A binder to this site on a bacterial DUF177 domain-containing protein faces a mixed chemical problem. The surface is mostly β-strand, with acidic and basic side chains beside small nonpolar patches, so covering it means replacing the water around polar groups with suitable partners.

Target sequence: MSEKKNVLAPFLLAFAGLKEGVHHFNRDISSKFFDAFNYTEFNSAALFVEIDLTKKANMLEVRFTVSGNVRVSCDLTNELFDLPLTPTHEFLVKFGGEFNDENEHLLILPHGSHHLDLAQTLFETIVLAVPQKKVHPGIENGSLQSDLLDRLDKLYPGESINESEITDPRWDALKKLKKD

Starting nanobody sequence: EVQLVESGGGLVQAGGSLRLFCAASGFTYINPLMAWLRQAPGKRREWVADITYLGRAYYADSVKDRFTISRDNAKNTVSLQMNSLKPEDTAIYFCARTDKSEVDSYVGDLAPYDYWGQGTQVTVSS

Predicted structure:
């Protein structure tokens, strides 16, 4: 019944009573949204979505515009950071004999449907916007805090770290990452 | 209190351009839909364009490709660039705002806009 149904309910849109034209909806997307999909890659999420639905005589056009942040682990340092996301997605909704969502730009609903469930498509839109490599912005502009150095110290315990070691071997590795 | 103040109206020859501005103040809700509507003499108020908080713009067919709506969230302003103006664009132009999570902007009826400006006159002479 439950919390999962309540969390996803705002993304179940009733369209049958709408006039033809553009309809604007907006919703908050919190960490609980991703919990409902058993998705654990975000430490937390605070996102906002604008859903623009254009109702036509025989189809719907839907556009998502998302803005906000998800908190993820950096792939290089494992440090948590806020990753801004601004994905968009658009698709058509047509009516046919059976439900079909195989095409990411076309949703088929059965004839006589009154509601449009956007949760799965929205979930996929957001998750696919996350880069395959998630890197703390500080690495790219040289403002990375000492977390990388702390990890390197844990890998080479007992060795006194001096300034040249910090700048020589570990800095060269970072330069190679920028070139790749 | 939220206030909307329009400016930039005036008299212009057909084919000319004008840019309208709407300044918003006194508001605490952060995700407003902003719109321009117009009312010509003897006619009902009609929807011209709207723009969502995240910057998606939609236009009435009669102004599409001639008018551009834009917003500056840092300055709390919305503008309407009007190019290739025609005498039938002559009207009082109103800035409007709603904070509702659902808005029907395509119908051109009175949407449930919560706030309205006083209007600015645009007159296009031939």
């Amino acid at each position: 019944m439950s919390e999962k149904k309540n969390v996803l309910a705002p993304f179940l849109l009733a369209f049958a009573g709408l006039k033809e034209g553009v309809h604007h909806f907006n919703r908050d997307i919190s960490s609980k949204f991703f919990d409902a999909f058993n998705y654990t890659e975000f430490n937390s999420a605070a996102l906002f979505v604008e859903i623009d639905l254009t109702k036509k005589a025989n189809m719907l056009e839907v556009r998502f515009t998302v803005s906000g942040n998800v908190r993820v682990s950096c792939d290089l340092t494992n440090e948590l950071f806020d990753l801004p996301l601004t994905p968009t997605h658009e698709f058509l909704v047509k009516f046919g004999g059976e439900f079909n969502d195989e095409n990411e730009h076309l949703l088929i609903l059965p004839h006589g449907s009154h509601h449009l469930d956007l949760a799965q498509t929205l979930f996929e839109t957001i998750v696919l916007a996350v880069p395959q490599k998630k890197v703390h912005p500080g690495i790219e502009n040289g403002s990375l805090q000492s977390d990388l150095l702390d990890r390197l110290d844990k890998l080479y315990p007992g060795e006194s770290i001096n300034e040249s070691e910090i700048t020589d071997p570990r800095w060269d590795a970072l330069k190679k990452l920028k070139k790749d | 209190e939220v206030q909307l103040v329009e400016s930039g109206g005036g008299l212009v020859q057909a084919g000319g351009s004008l840019r309208l501005f709407c300044a918003a103040s006194g508001f605490t809700y952060i995700n407003p839909l902003m719109a321009w509507l117009r009312q010509a003499p003897g006619k009902r108020r009609e929807w011209v364009a709207d723009i969502t908080y995240l910057g998606r713009a939609y236009y009435a067919d009669s102004v599409k490709d001639r008018f551009t709506i834009s917003r500056d969230n840092a300055k709390n302003t919305v503008s309407l660039q009007m190019n290739s103006l025609k005498p039938e664009d002559t009207a009082i132009y109103f800035c409007a705002r709603t904070d509702k999570s659902e808005v029907d902007s395509y119908v051109g009826d009175l949407a449930p806009y919560d706030y309205w400006g006083q209007g600015t006159q645009v007159t296009v002479s031939s």

All structures and binding outcomes here come from computation, not measurement. Numbering is sequential along each chain rather than by an antibody scheme, and every substitution is in the binder.

## Step 1: N31R

Q: Binder Asn31, in CDR1, rests against target Phe48. What outcome would you anticipate from N31R?

A: A predicted improvement, making this the current lead. Arg31 keeps that contact, hydrogen-bonds to target Asn26 and forms a salt bridge with target Asp28. Its reach and positive charge probably explain the gain.

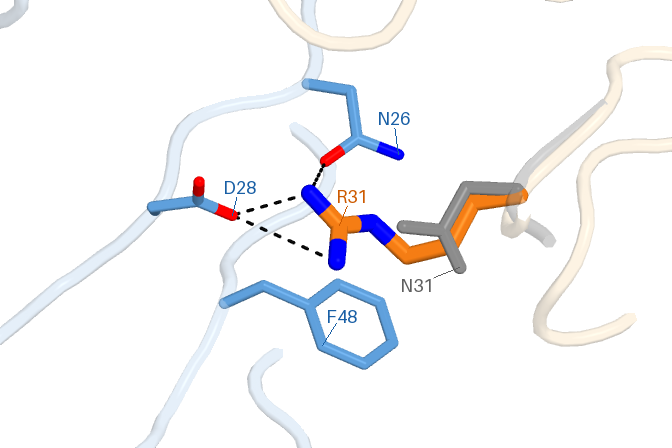
N31R, with the old side chain gray, the new one orange, and target Asn26, Asp28 and Phe48 blue. These views use one predicted model apiece and draw its polar contacts as dashes; the discussion ignores those that don't recur across predictions.

## Step 2: R31S/L54R

Q: Binder Arg31 pairs with target Asp28, while Leu54 in CDR2 nestles among target Phe48, Glu50, Thr65 and Ser67. Would R31S/L54R lose grip?

A: Yes, its predicted grip loosens greatly. The variant cannot be placed reliably, so its contacts are unknown, and neither substitution can be blamed alone.

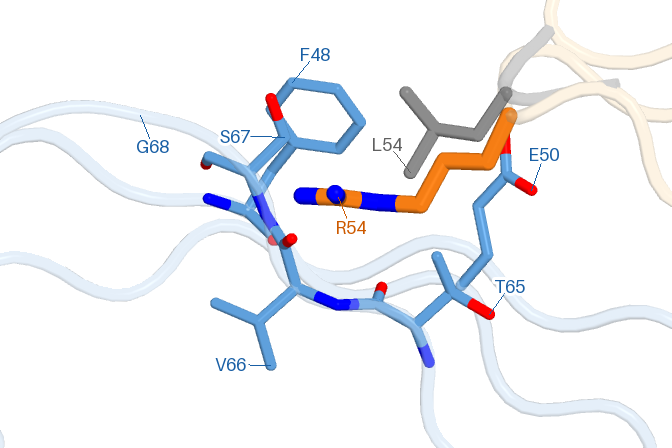
L54R, overlaid on the earlier pose near target Phe48, Glu50, Thr65 and Ser67.

## Step 3: Y58H

Q: Binder Tyr58, in CDR2, touches target Val22, His24 and Asp52, hydrogen-bonding to the last. Is Y58H harmful or helpful?

A: Helpful, by prediction, and it joins N31R in the current lead. The smaller His58 retains only the Val22 contact in this model, so the contacts do not explain the gain.

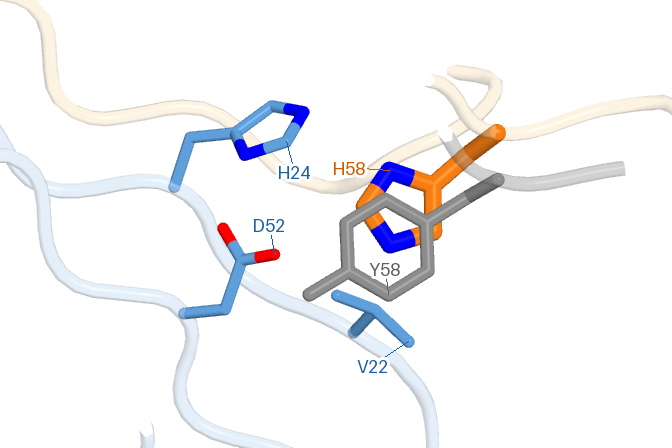
Y58H beside target Val22, His24 and Asp52.

## Step 4: D50S/L54Y

Q: In CDR2, Asp50 hydrogen-bonds to target His24, and Leu54 covers the patch beside target Phe48. Does D50S/L54Y raise, lower or preserve binding?

A: It lowers predicted binding sharply, and no dependable pose emerges. A lost hydrogen bond or an oversized ring could be responsible.

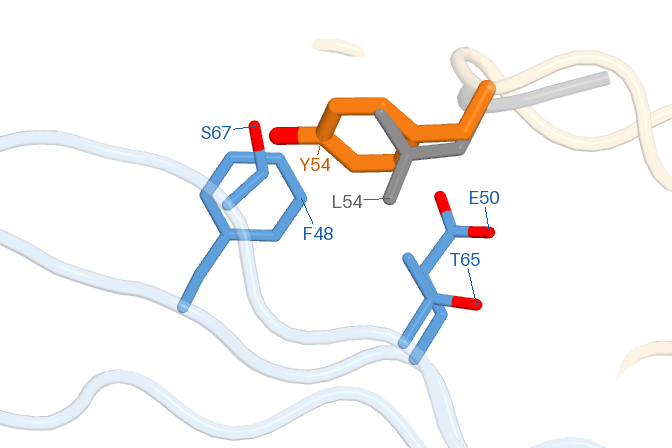
L54Y, overlaid on the earlier pose near target Phe48, Glu50, Thr65 and Ser67.

## Step 5: Y106V

Q: Binder Tyr106, in CDR3, lies against target Lys19, Gly21 and His23 and hydrogen-bonds to the target's Glu20 backbone. Is Y106V a gain, a loss or neutral?

A: A predicted loss. Val106 reaches only Lys19, and binder Glu102 stops leaning on target Arg27. Valine may be a poor shape for this stretch.

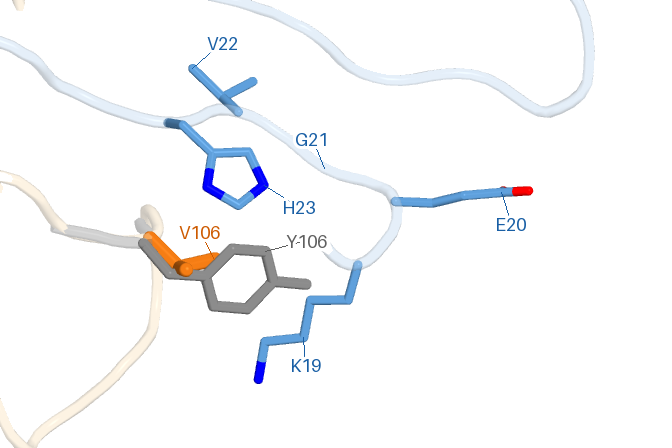
Y106V beside target Lys19 through His23.

## Step 6: S101R/S105N

Q: In CDR3, Ser101 grazes target Asn26 and Asp28, and Ser105 pairs backbones with target His24. What would you expect from S101R/S105N?

A: A steep predicted decline. Arg101 bonds to target Asn26 and Asp28 but approaches the positive target Arg27, while Asn105 pairs with target Val22 instead. Repulsion or the altered backbone pairing may outweigh the new bonds.

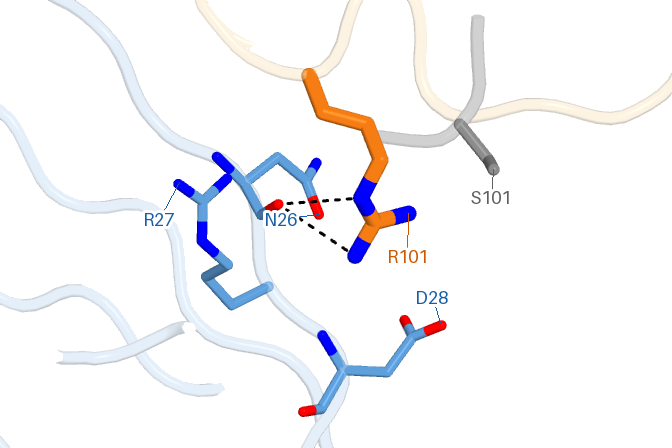
S101R near target Asn26, Arg27 and Asp28, with the old binder overlaid on the new pose.

## Step 7: S101H/Y106P

Q: Binder Ser101 skims target Asn26 and Asp28, while Tyr106 spans target Lys19 to His23. Would S101H/Y106P lose grip?

A: No, its modelled grip tightens, and both substitutions enter the current lead. His101 hydrogen-bonds to target Asp28 and, through its backbone, to target Asn26. Pro106 touches target Lys19 and His23. Histidine may engage the acid without arginine's full charge, and proline may stiffen the loop, but their contributions cannot be separated.

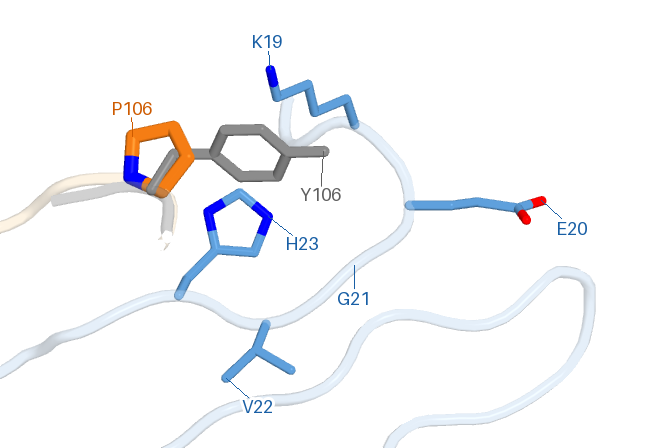
Y106P beside target Lys19 through His23.

## Step 8: D104W

Q: Binder Asp104, in CDR3, touches target Phe25 and forms a salt bridge with target Arg27. Does D104W help or harm?

A: It is predicted to do great harm. The pose shifts, and Trp104 lies along target Lys19, Gly21 and His23. Trading a charge pair for bulk probably disturbs the loop's seating.

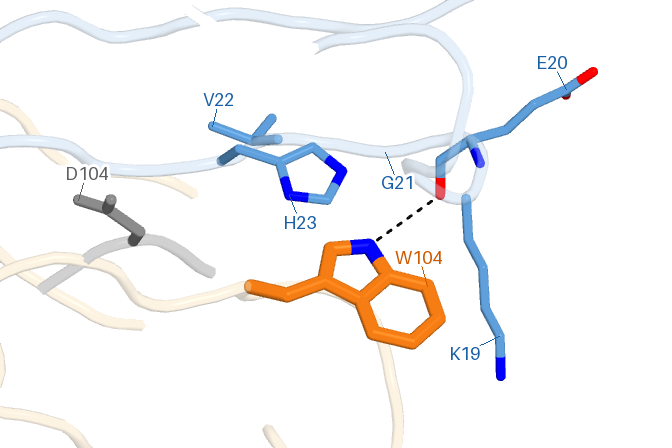
D104W near target Lys19 through His23, with the old binder overlaid on the new pose.

## Step 9: T52Q/D104T

Q: Binder Thr52, in CDR2, hydrogen-bonds to target Glu50, and binder Asp104 pairs with target Arg27. Does T52Q/D104T raise, lower or preserve binding?

A: It lowers computed binding. Gln52 hydrogen-bonds to target His24 instead, while Thr104 meets target Leu18 and His23. Losing either original polar link could account for this.

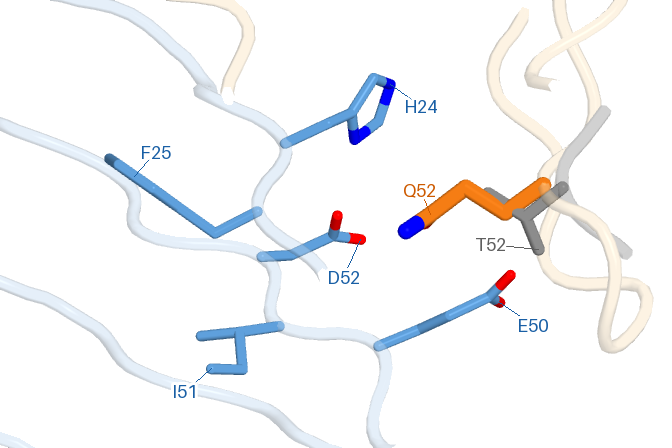
T52Q near target His24, Glu50 and Asp52.

## Step 10: T52Y/V103E

Q: Binder Thr52 bonds to target Glu50, and the backbone of Val103 in CDR3 bonds to target Asn26. Would you label T52Y/V103E gain, loss or neutral?

A: A large predicted loss. Tyr52 hydrogen-bonds to target Asp52, Glu103 hardly reaches the target, and binder Leu33 and Asp50 lose their links to target His24. The larger ring may displace its neighbours, or the added charge may lack a partner.

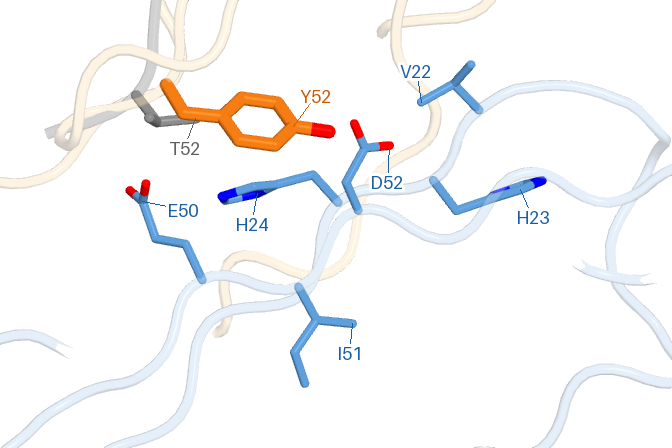
T52Y near target His24, Glu50 and Asp52.

## Step 11: L54W

Q: Binder Leu54 sits among target Phe48, Glu50, Thr65 and Ser67. What do you anticipate from L54W?

A: A large decline in predicted binding. Trp54 keeps the backbone hydrogen bond to Glu50 but lies against target Thr65 and Thr86, and binder Arg31 loses its salt bridge. Tryptophan seems too large for leucine's place.

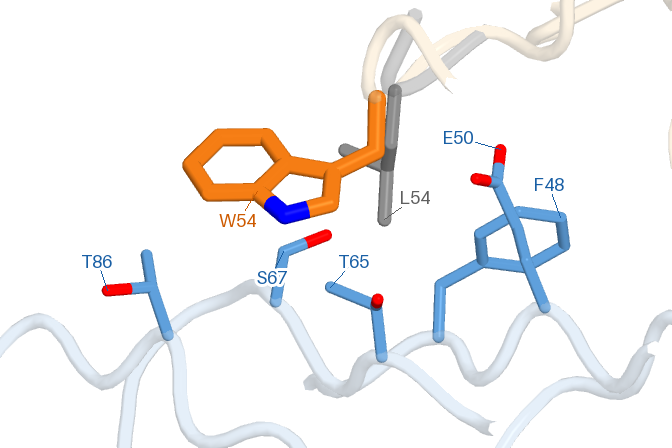
L54W among target Phe48, Glu50, Thr65, Ser67 and Thr86.

## Step 12: Y53F

Q: Binder Tyr53, in CDR2, touches target Phe48, and its backbone bonds to target Glu50. Would Y53F loosen the grip?

A: No, the predicted grip stays about the same, and the current lead keeps tyrosine. Phe53 retains the backbone bond, though not the Phe48 contact. The hydroxyl appears dispensable.

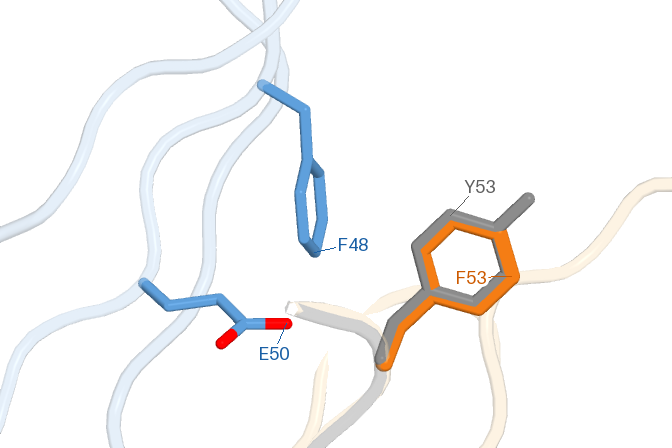
Y53F beside target Phe48 and Glu50.

## Step 13: R31N

Q: Binder Arg31 pairs with target Asp28 and leans on target Phe48. Is R31N harmful or helpful in the current lead?

A: Very harmful, by prediction. Asn31 still touches Phe48, but the salt bridge disappears, as does binder His101's hydrogen bond to Asp28. Together with step 1, this suggests that engaging this acid matters.

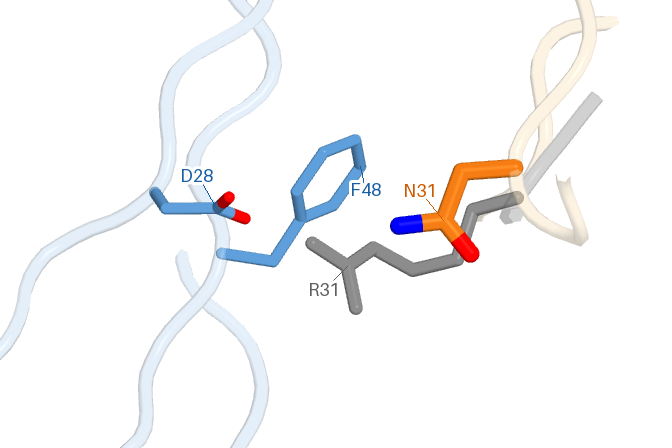
R31N beside target Asp28 and Phe48.

## Step 14: Y53G

Q: Consider Y53G, which removes the binder ring lying against target Phe48. Does it raise, lower or preserve binding?

A: It lowers expected binding. Gly53 keeps the backbone bond to target Glu50, but binder Arg31 loses its salt bridge. Since phenylalanine is tolerated, a ring here may help hold the neighbouring loops in shape.

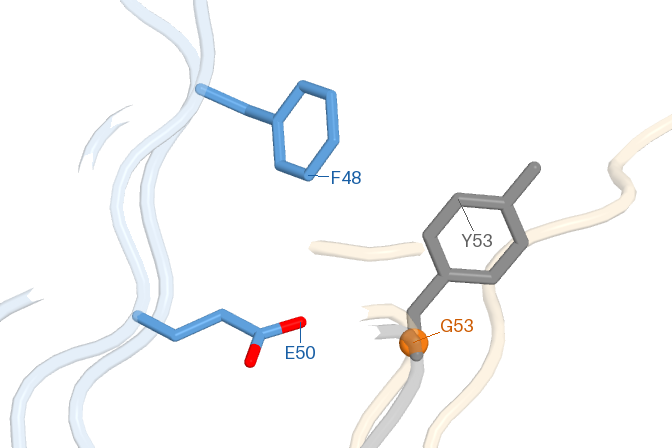
Y53G beside target Phe48 and Glu50.

## Step 15: Y53V/L54D

Q: Binder Tyr53 and Leu54 both touch target Phe48 and make backbone bonds to target Glu50. Is Y53V/L54D a gain, a loss or neutral?

A: A large predicted loss. Val53 keeps its backbone bond, while Asp54 hydrogen-bonds to target Thr65 but brings negative charge close to Glu50. Binder Thr52 also loses its bond to that glutamate. Repulsion and lost nonpolar contact are both plausible causes.

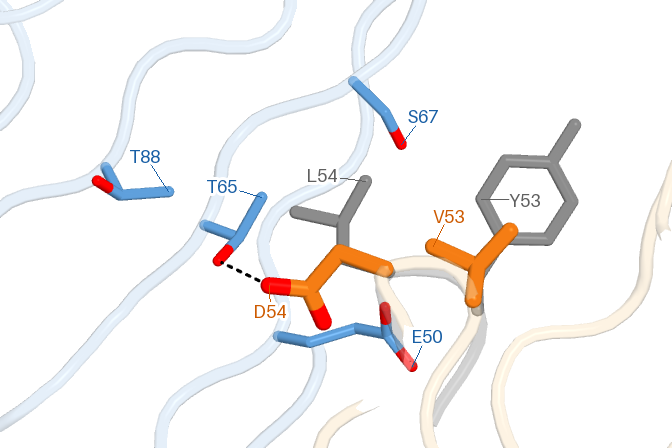
Y53V/L54D near target Glu50, Thr65, Ser67 and Thr88, with the old binder overlaid on the new pose.

## The best design and what the target favors

The best design carries N31R/Y58H/S101H/Y106P. It has a confidently modelled interface and is predicted to bind far better than the starting nanobody.

Final sequence: EVQLVESGGGLVQAGGSLRLFCAASGFTYIRPLMAWLRQAPGKRREWVADITYLGRAHYADSVKDRFTISRDNAKNTVSLQMNSLKPEDTAIYFCARTDKHEVDSPVGDLAPYDYWGQGTQVTVSS

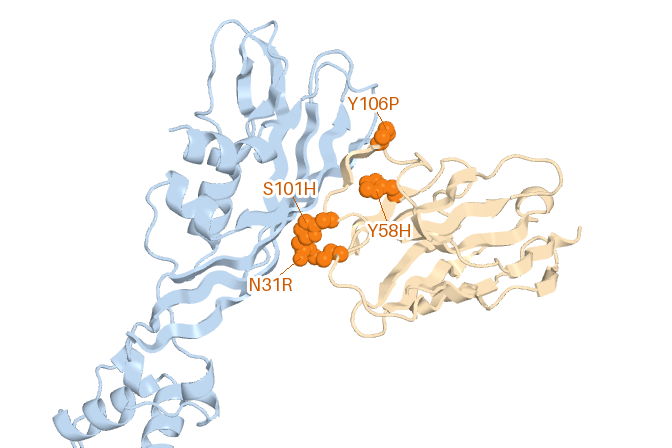
The final complex, with the target pale blue, the binder pale orange and side chains that differ from the start as orange spheres.

The predictions favor arginine at binder position 31, long and positive enough to reach target Asp28 while touching target Phe48. In CDR2, they favor an aromatic ring at 53, the medium-sized nonpolar leucine at 54, and histidine over tyrosine at 58. Short polar Asp50 and Thr52 bond to target His24 and Glu50, respectively, although neither is tested alone.

In CDR3, the favored design has acidic Asp104 opposite target Arg27, and His101 together with Pro106. The backbone at binder positions 103, 105 and 107 hydrogen-bonds along the target strand from Val22 to Asn26.

The predictions argue against tryptophan at 54 or 104, glycine at 53 and valine at 106. Paired substitutions also cast doubt on charge at 54, larger residues at 52 and arginine at 101. New contacts alone are a poor guide, since several variants gain them while giving up existing links and are predicted to bind worse.